Mutating a nanobody against a DUF4429 domain

The surface this nanobody covers combines the target's C-terminal helix with a strand and a short loop near its N-terminus. Much of it is alanine and glycine, with larger nonpolar and charged side chains around them. The target is a DUF4429 domain-containing protein from Pseudonocardiaceae. None of these binders has been made or assayed, and all structures and binding effects are predictions.

Target sequence: MLVRTKRGSVEFDGSSVTLRPPRGLGGIIGGKSAMSVPLRAIRYIEFSEPAGMKSGYFRVNTGQPPLSGTAMRPAFMEAVSDPHSIVFTRGEAPSFAELRNAIEAALGR

Starting nanobody, 114 residues: QVQLVESGGGLVQAEGSLRLSCLVSGDTSNILIMGWYRQAPGKQREFVARIPLNGKIEYADSVRGRFTISKDNSKKTLYLQMGSLQPEDTAVYYCRLVKTRAYWGQGTQVTVSS

The two are predicted to dock like this:
Amino acid sequence: MLVRTKRGSVEFDGSSVTLRPPRGLGGIIGGKSAMSVPLRAIRYIEFSEPAGMKSGYFRVNTGQPPLSGTAMRPAFMEAVSDPHSIVFTRGEAPSFAELRNAIEAALGR
Amino acid sequence: QVQLVESGGGLVQAEGSLRLSCLVSGDTSNILIMGWYRQAPGKQREFVARIPLNGKIEYADSVRGRFTISKDNSKKTLYLQMGSLQPEDTAVYYCRLVKTRAYWGQGTQVTVSS
């Protein structure tokens, strides 16, 4: 299952979740590498719906503290720079919800 | 939606063999994982074997070397070949499939007599 956005892509192949950086002009913009997380290392998916001016985010939690944000720096802003995360728009939310559901079904061991 | 129907269960002598089948019907697109689980009376359901989309087959340690999972995409069928069966393998065997959610079959009884 593959979900593509302007901010990159997330793929689940039944065994691992792979987050890839966005493609730039003429290819991949340098400086960011793909992150691959095996299913056994995933505790859960952090998932926040877009609301008003706030983007949604999808985050692979492997045991790190969940994103919480503050009034001055909302959680989705932390997700922009987090290598386990991807932010998404309202239009993209159904695809990321489906991806989360598939991963959580797989985690049901 | 998908539906899973197991077959091939029954009574078999210890050291015997049996092949289970799971027919998948409905929307078979975008399957991520296919597998087998089992539940003995009074025990929790346990993992037996699975085939993820990437083809990296996994077995429970208790069945490794005795059981073989396979699939035939043209027949929309998942198989479990069970060899060297022991009384401890007695259970209801369930087919499981993951798409956007998990789907389960009704189960098929396997009874291994000593």
């Amino acid at each position: 299952m593959l979900v593509r956005t302007k901010r990159g892509s997330v793929e689940f192949d039944g065994s691992s979740v792979t987050l890839r950086p966005p493609r730039g002009l003429g290819g991949i913009i340098g400086g960011k590498s793909a992150m691959s997380v095996p299913l056994r290392a995933i505790r859960y998916i952090e998932f926040s719906e877009p609301a008003g001016m706030k983007s949604g985010y999808f985050r692979v939690n492997t045991g790190q503290p969940p994103l919480s944000g503050t009034a001055m720096r909302p959680a989705f802003m932390e997700a922009v720079s987090d290598p386990h995360s991807i932010v998404f728009t309202r239009g993209e939310a159904p695809s990321f919800a489906e991806l989360r559901n598939a991963i959580e079904a797989a985690l049901g061991r | 939606q998908v539906q899973l129907v197991e077959s091939g269960g029954g009574l078999v002598q210890a050291e015997g063999s049996l092949r289970l089948s799971c027919l998948v019907s409905g929307d078979t697109s975008n399957i991520l994982i296919m597998g087998w689980y089992r539940q003995a009376p009074g025990k929790q359901r346990e993992f037996v074997a699975r085939i993820p989309l990437n083809g990296k087959i996994e077995y429970a340690d208790s069945v490794r070397g005795r059981f073989t999972i396979s699939k035939d995409n043209s027949k929309k069928t998942l198989y479990l070949q069970m060899g060297s069966l022991q009384p401890e393998d007695t259970a209801v065997y369930y087919c499981r499939l993951v798409k956007t959610r998990a789907y389960w079959g009704q189960g098929t009884q396997v009874t291994v007599s000593s």

Numbering is sequential along each chain, with no antibody scheme applied. All mutations are in the binder. Each variant is built on and compared with the working design, the best one so far, which is initially the starting nanobody.

I33T changes a CDR1 isoleucine that rests against the target's Gly14 and Ala106. The variant's predicted affinity probably sinks below that of the working design, and no reliable bound arrangement emerges. Threonine keeps the branched shape but is shorter and carries a hydroxyl, so it likely covers this nonpolar spot less well. Ile33 stays.

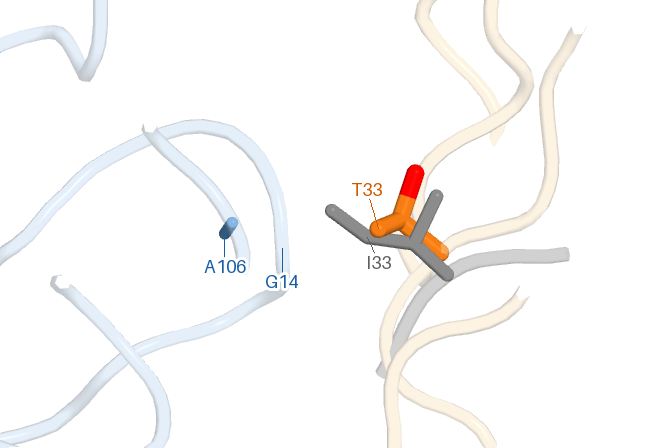
I33T beside target Gly14 and Ala106, with the old side chain in gray, the new one in orange and target residues in blue. Throughout, dashed lines are the polar contacts of just the one model drawn; the text counts only contacts that most of the models share.

I33V+P52I alters the same isoleucine along with binder Pro52 in CDR2, which also lies against target Gly14. On this prediction, the pair would make binding weaker, and it is dropped. The model cannot place the variant with confidence. Valine may fall short of the target, or losing the rigid proline may reshape CDR2; the two effects cannot be separated.

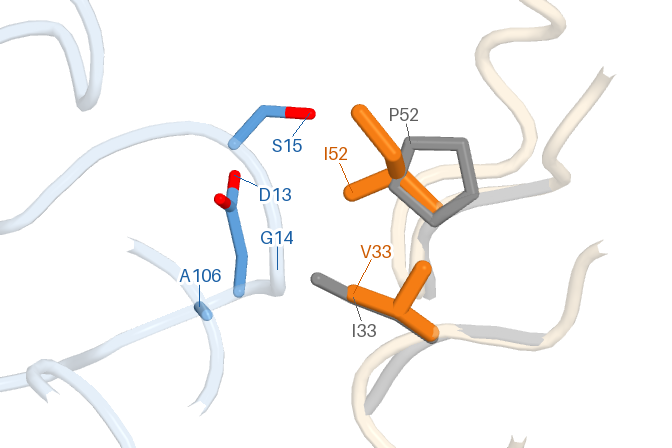
I33V+P52I laid onto the working design's pose, with target Asp13, Gly14, Ser15 and Ala106.

L32R replaces the CDR1 leucine that contacts target Met1 and Phe12. What this variant does to predicted binding is reduce it, leaving the docking uncertain. Methionine and phenylalanine offer a greasy surface, and a charged guanidinium group would probably give up water there for little return. Leu32 is retained.

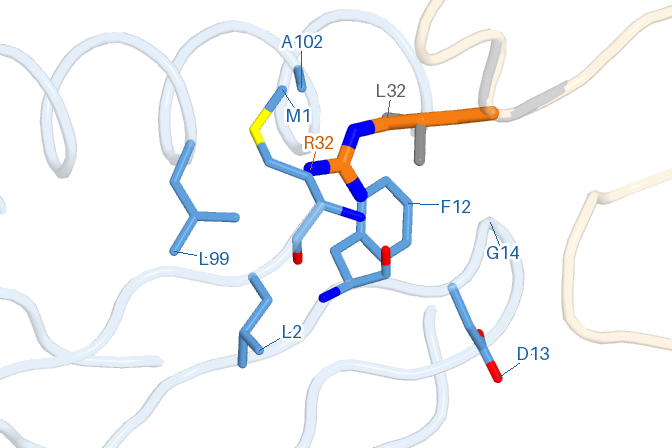
L32R laid onto the working design's pose, with target residues including Met1, Phe12 and Ala102.

R96F swaps out a CDR3 arginine that hydrogen-bonds to the backbone of target Ala105. Here is the call for R96F: predicted binding is about flat. Phe96 finds no lasting partner, and binder Asn54 loses its backbone hydrogen bond with target Asp13. However, binder Tyr37 now meets target Gly108, and binder Arg50 meets target Leu39. Gains and losses may roughly cancel, and the working design keeps Arg96.

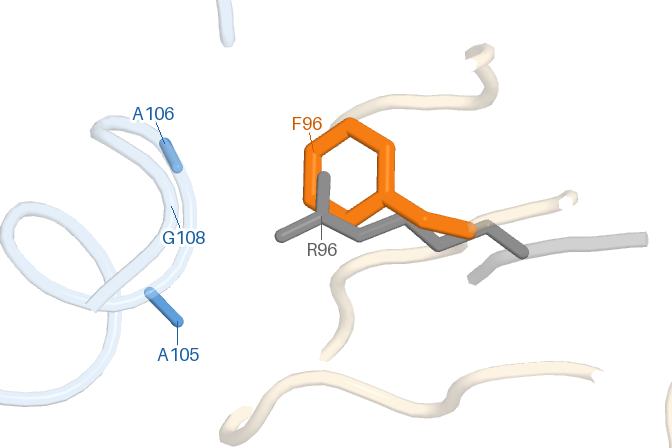
R96F near target Ala105, Ala106 and Gly108.

N54D changes a CDR2 asparagine that lies against target Asp13, shares a backbone hydrogen bond with it and also hydrogen-bonds to target Ser15. For binding to the target, N54D is predicted to be detrimental, and the complex is poorly defined. Aspartate is nearly the same shape, but it lacks the side-chain hydrogen-bond donor and brings a negative charge near Asp13. Either could explain the loss, and Asn54 stays.

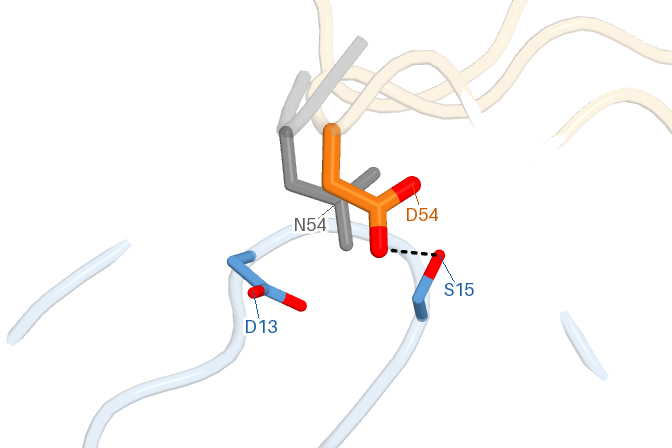
N54D beside target Asp13 and Ser15.

V98W puts tryptophan in place of the CDR3 valine that sits on target Ala105. The variant's computed affinity probably falls far below the working design's, with no trustworthy pose, so it is set aside. Alanine lets the binder come close to the helix, and a large indole ring plausibly holds the two surfaces apart.

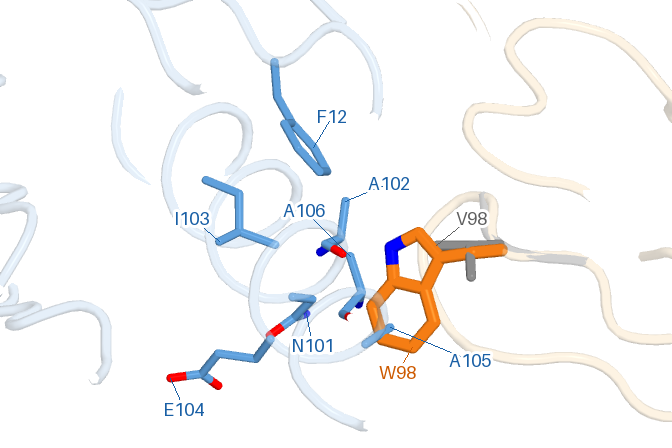
V98W laid onto the working design's pose, with target Phe12 and Asn101 through Ala106.

I33N+L53Y changes the isoleucine over target Gly14 and Ala106, plus binder Leu53 in CDR2, whose backbone hydrogen-bonds to that of target Asp13. On this prediction, the pair would make binding much weaker. The variant has no dependable placement and is discarded. A polar amide at position 33 is a reasonable suspect, given the threonine result, though this variant does not isolate it.

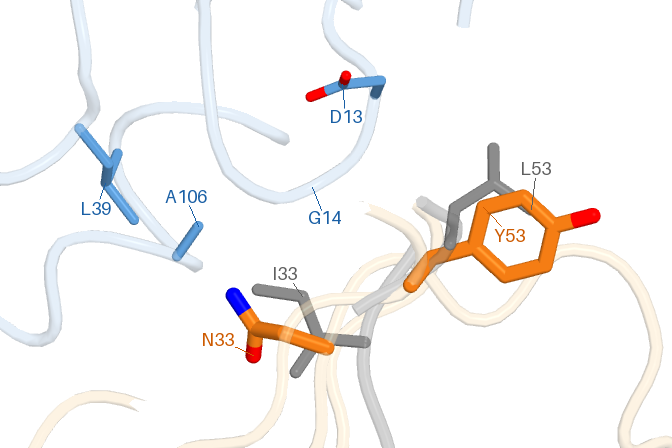
I33N+L53Y with target Asp13, Gly14, Leu39 and Ala106.

L53Y+T100S combines the same change at Leu53 with one at binder Thr100, a CDR3 residue touching target Glu98. What this variant does to modelled binding is improve it. Tyr53 lies against target Asp13 in place of the earlier backbone hydrogen bond, and Ser100 still touches Glu98. Binder Leu32 also reaches Asp13, and binder Asn54 gains a backbone hydrogen bond to target Ser15. A closer fit along the target loop may be responsible, but neither mutation can be credited alone. Both enter the working design. That Tyr53 is tolerated here adds to the suspicion on I33N.

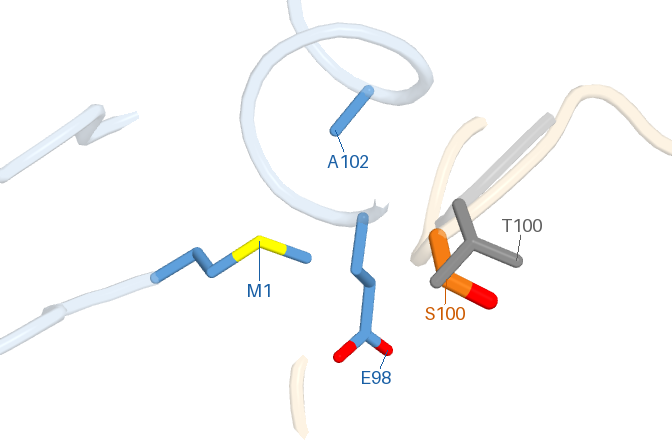
T100S near target Met1, Glu98 and Ala102.

I33L+P52N returns to the two binder residues that share target Gly14, with Ile33 also covering Ala106. Here is the call for I33L+P52N: predicted binding is sharply down, and the binder's position is unresolved. Leucine is as nonpolar as isoleucine but branches differently, while asparagine is more polar and flexible than proline. Shape may matter as much as greasiness here. Neither mutation is kept.

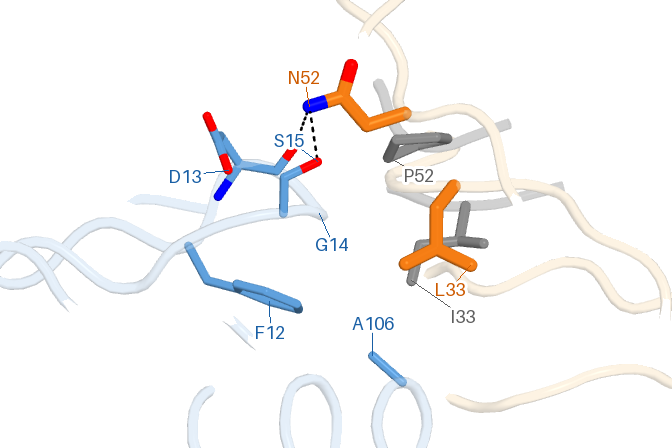
I33L+P52N with target Phe12 through Ser15 and Ala106.

V98Y replaces a valine that, in the current working design, only grazes target Ala102, Ala105 and Ala106. For binding to the target, V98Y is predicted to be strongly detrimental, and no convincing complex forms. Light contact need not mean spare room: like tryptophan, tyrosine is probably too bulky for this stretch of helix. Val98 remains.

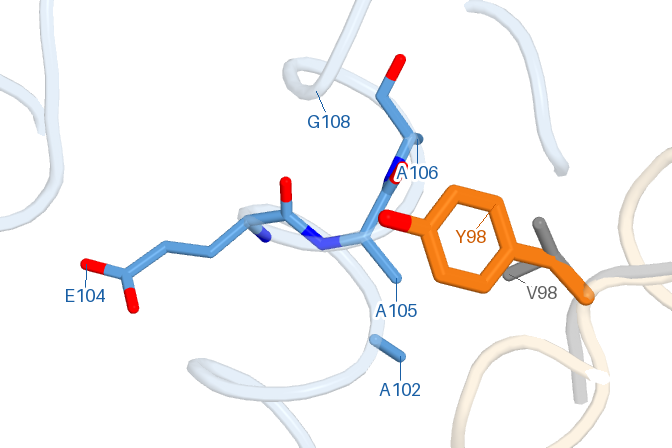
V98Y laid onto the working design's pose, with target Ala102, Glu104, Ala105, Ala106 and Gly108.

R50D reverses the charge of a CDR2 arginine that just brushes target Ala106 and Arg109. The variant's expected affinity probably drops below the working design's, and its docking is unreliable. An acid near Arg109 might seem attractive, and the sparse contacts do not explain the loss. The long side chain may help support the binder's own surface. Arg50 stays.

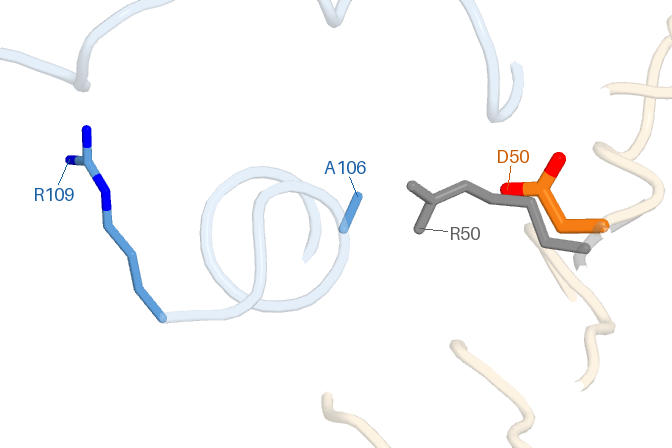
R50D near target Ala106 and Arg109.

I33R+P52Q puts long polar side chains at the two positions facing target Gly14, with Ala106 under the isoleucine. On this prediction, the pair would make binding far weaker, and it is not carried forward. No clear binding mode is found. Glycine and alanine have no side-chain groups to satisfy a charge or an amide, so crowding and buried polarity are both likely costs.

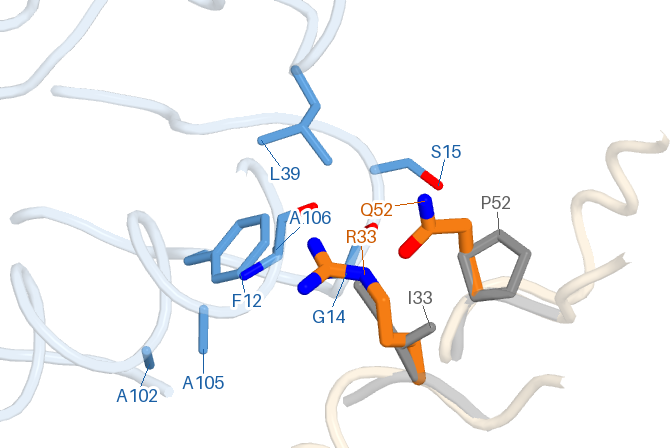
I33R+P52Q laid onto the working design's pose, with target residues including Gly14, Ser15 and Ala106.

L32F+R96I changes the leucine now touching target Met1, Phe12 and Asp13, and the arginine bonded to the backbone of target Ala105. What this variant does to computed binding is reduce it greatly, with no firm pose, and it is dropped. Losing the arginine cost little overall in R96F, which casts some suspicion on the larger ring at position 32. Isoleucine at 96 is untested alone, though, and could also be the cause.

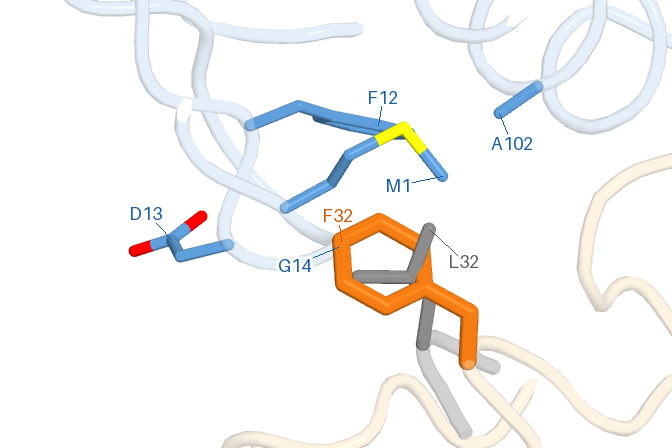
L32F with target Met1, Phe12, Asp13, Gly14 and Ala102.

R96H changes only the arginine that hydrogen-bonds to the target's Ala105 backbone. Here is the call for R96H: predicted binding is up. His96 keeps that bond. As with phenylalanine, binder Tyr37 meets target Gly108 and binder Arg50 meets target Leu39, and here binder Pro52 also reaches target Ser15. Tyr37 gives up its packing and hydrogen bond with target Arg109, and Leu32 leaves Asp13. A ring shorter than arginine seems to let the binder resettle, and histidine, unlike phenylalanine, can still bond to the helix. His96 joins the working design.

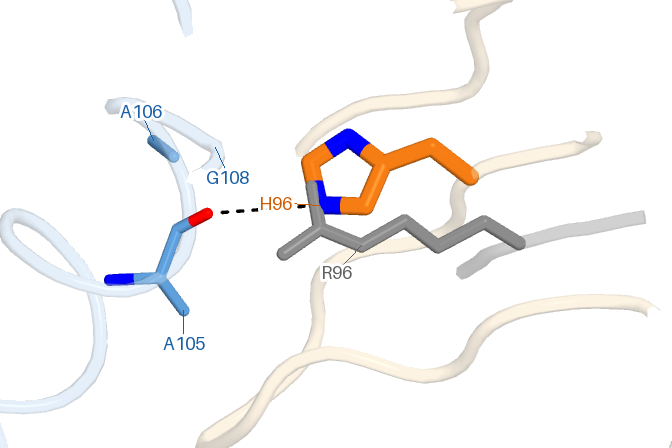
R96H beside target Ala105, Ala106 and Gly108.

Y53A trims the binder tyrosine lying against target Asp13 to a methyl group. For binding to the target, Y53A is predicted to be beneficial. Ala53 makes only faint contact with Asp13, while binder His96 gains contact with target Ala106. The ring is evidently dispensable, and removing it may let the binder sit closer to the helix, though the contacts show little else. Ala53 is carried forward.

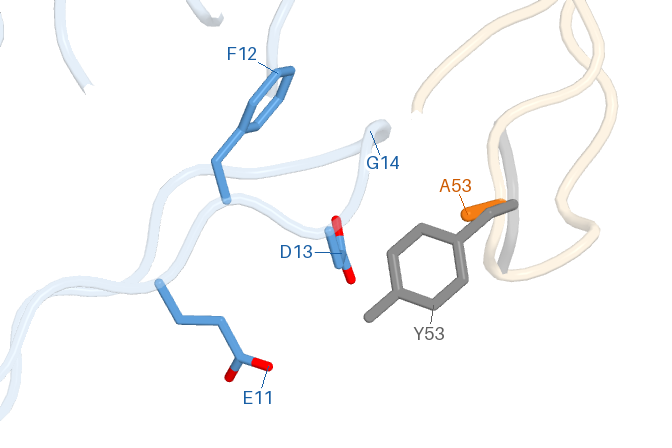
Y53A near target Glu11, Phe12, Asp13 and Gly14.

Y59N+S100G alters binder Tyr59, which has a backbone hydrogen bond with target Arg40, and Ser100, which touches target Glu98. The variant's modelled affinity probably slips below that of the working design. Asn59 has no consistent target contact, and Gly100 leaves Glu98 and only skims target Ala102. Contacts are lost at two edges of the interface, and either loss could account for the decline. Both mutations are left behind.

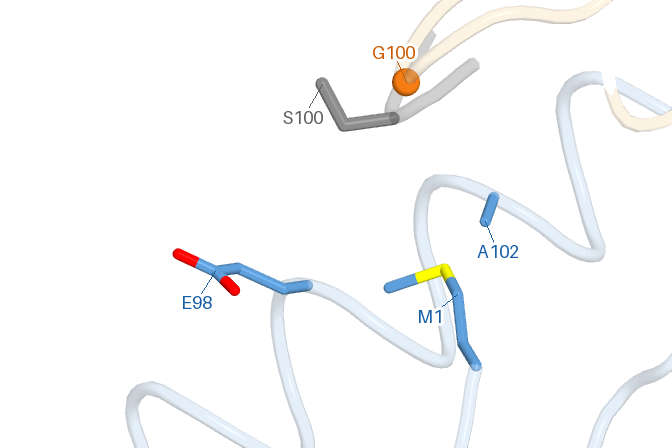
S100G near target Met1, Glu98 and Ala102.

L32R+Y59K changes the leucine, now resting on target Phe12, and the tyrosine linked to target Arg40. On this prediction, the pair would make binding much weaker, with no credible docked structure, so the working design stands. L32R was already unfavorable alone in the starting design. Lysine may add repulsion near Arg40, but its share is unknown.

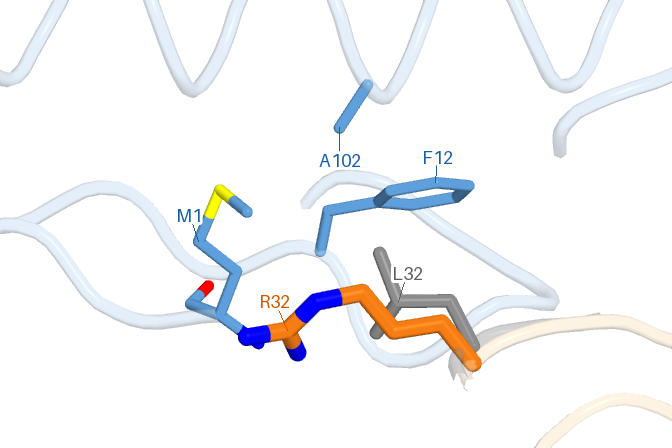
L32R laid onto the working design's pose, with target Met1, Phe12 and Ala102.

The best design overall carries L53A+R96H+T100S relative to the start. Its predicted binding is far better than the starting nanobody's, although the modelled interface is only moderately confident.

Final sequence: QVQLVESGGGLVQAEGSLRLSCLVSGDTSNILIMGWYRQAPGKQREFVARIPANGKIEYADSVRGRFTISKDNSKKTLYLQMGSLQPEDTAVYYCHLVKSRAYWGQGTQVTVSS

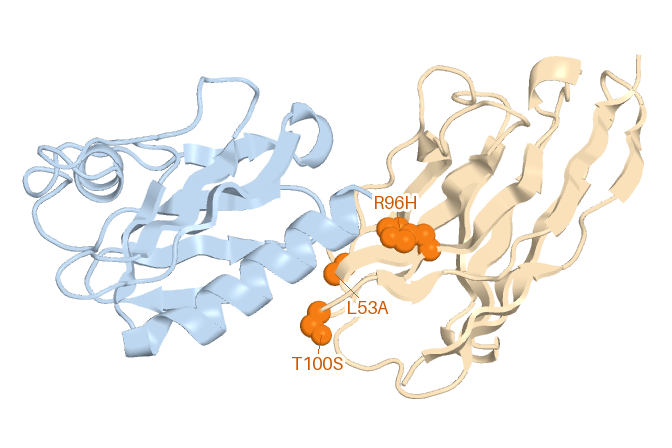
The final complex, with the target in pale blue, the binder in pale orange and side chains that differ from the start as orange spheres.

The predictions favor compact nonpolar side chains at the center of this interface. Binder Leu32 covers target Phe12, Ile33 spans Gly14 and Ala106, Pro52 lies on Gly14 and Ser15, and Val98 sits on Ala105 and Ala106. Every variant that changes one of these four fares worse, though Pro52 is never changed alone. Arginine at 32, polar residues at 33 and large aromatics at 98 are best avoided.

Around that center, the predictions favor modest side chains and uncharged hydrogen bonding: His96 to the target's Ala105 backbone, Asn54 rather than aspartate at target Asp13 and Ser15, and alanine over tyrosine at 53. Ser100 maintains contact with target Glu98, although its own benefit is not isolated.

At the rim, binder Tyr37 and Trp104 rest on target Gly108, binder Ala102 touches target Ala105, and binder Glu58 forms a salt bridge with target Arg40, but none of these is tested by mutation. Binder Arg50 and Arg64 already lie near Arg40, so more positive charge there looks risky. Even so, the predictions favor keeping Arg50, now against target Leu39, over an aspartate, and keeping Tyr59 with its backbone hydrogen bond to Arg40.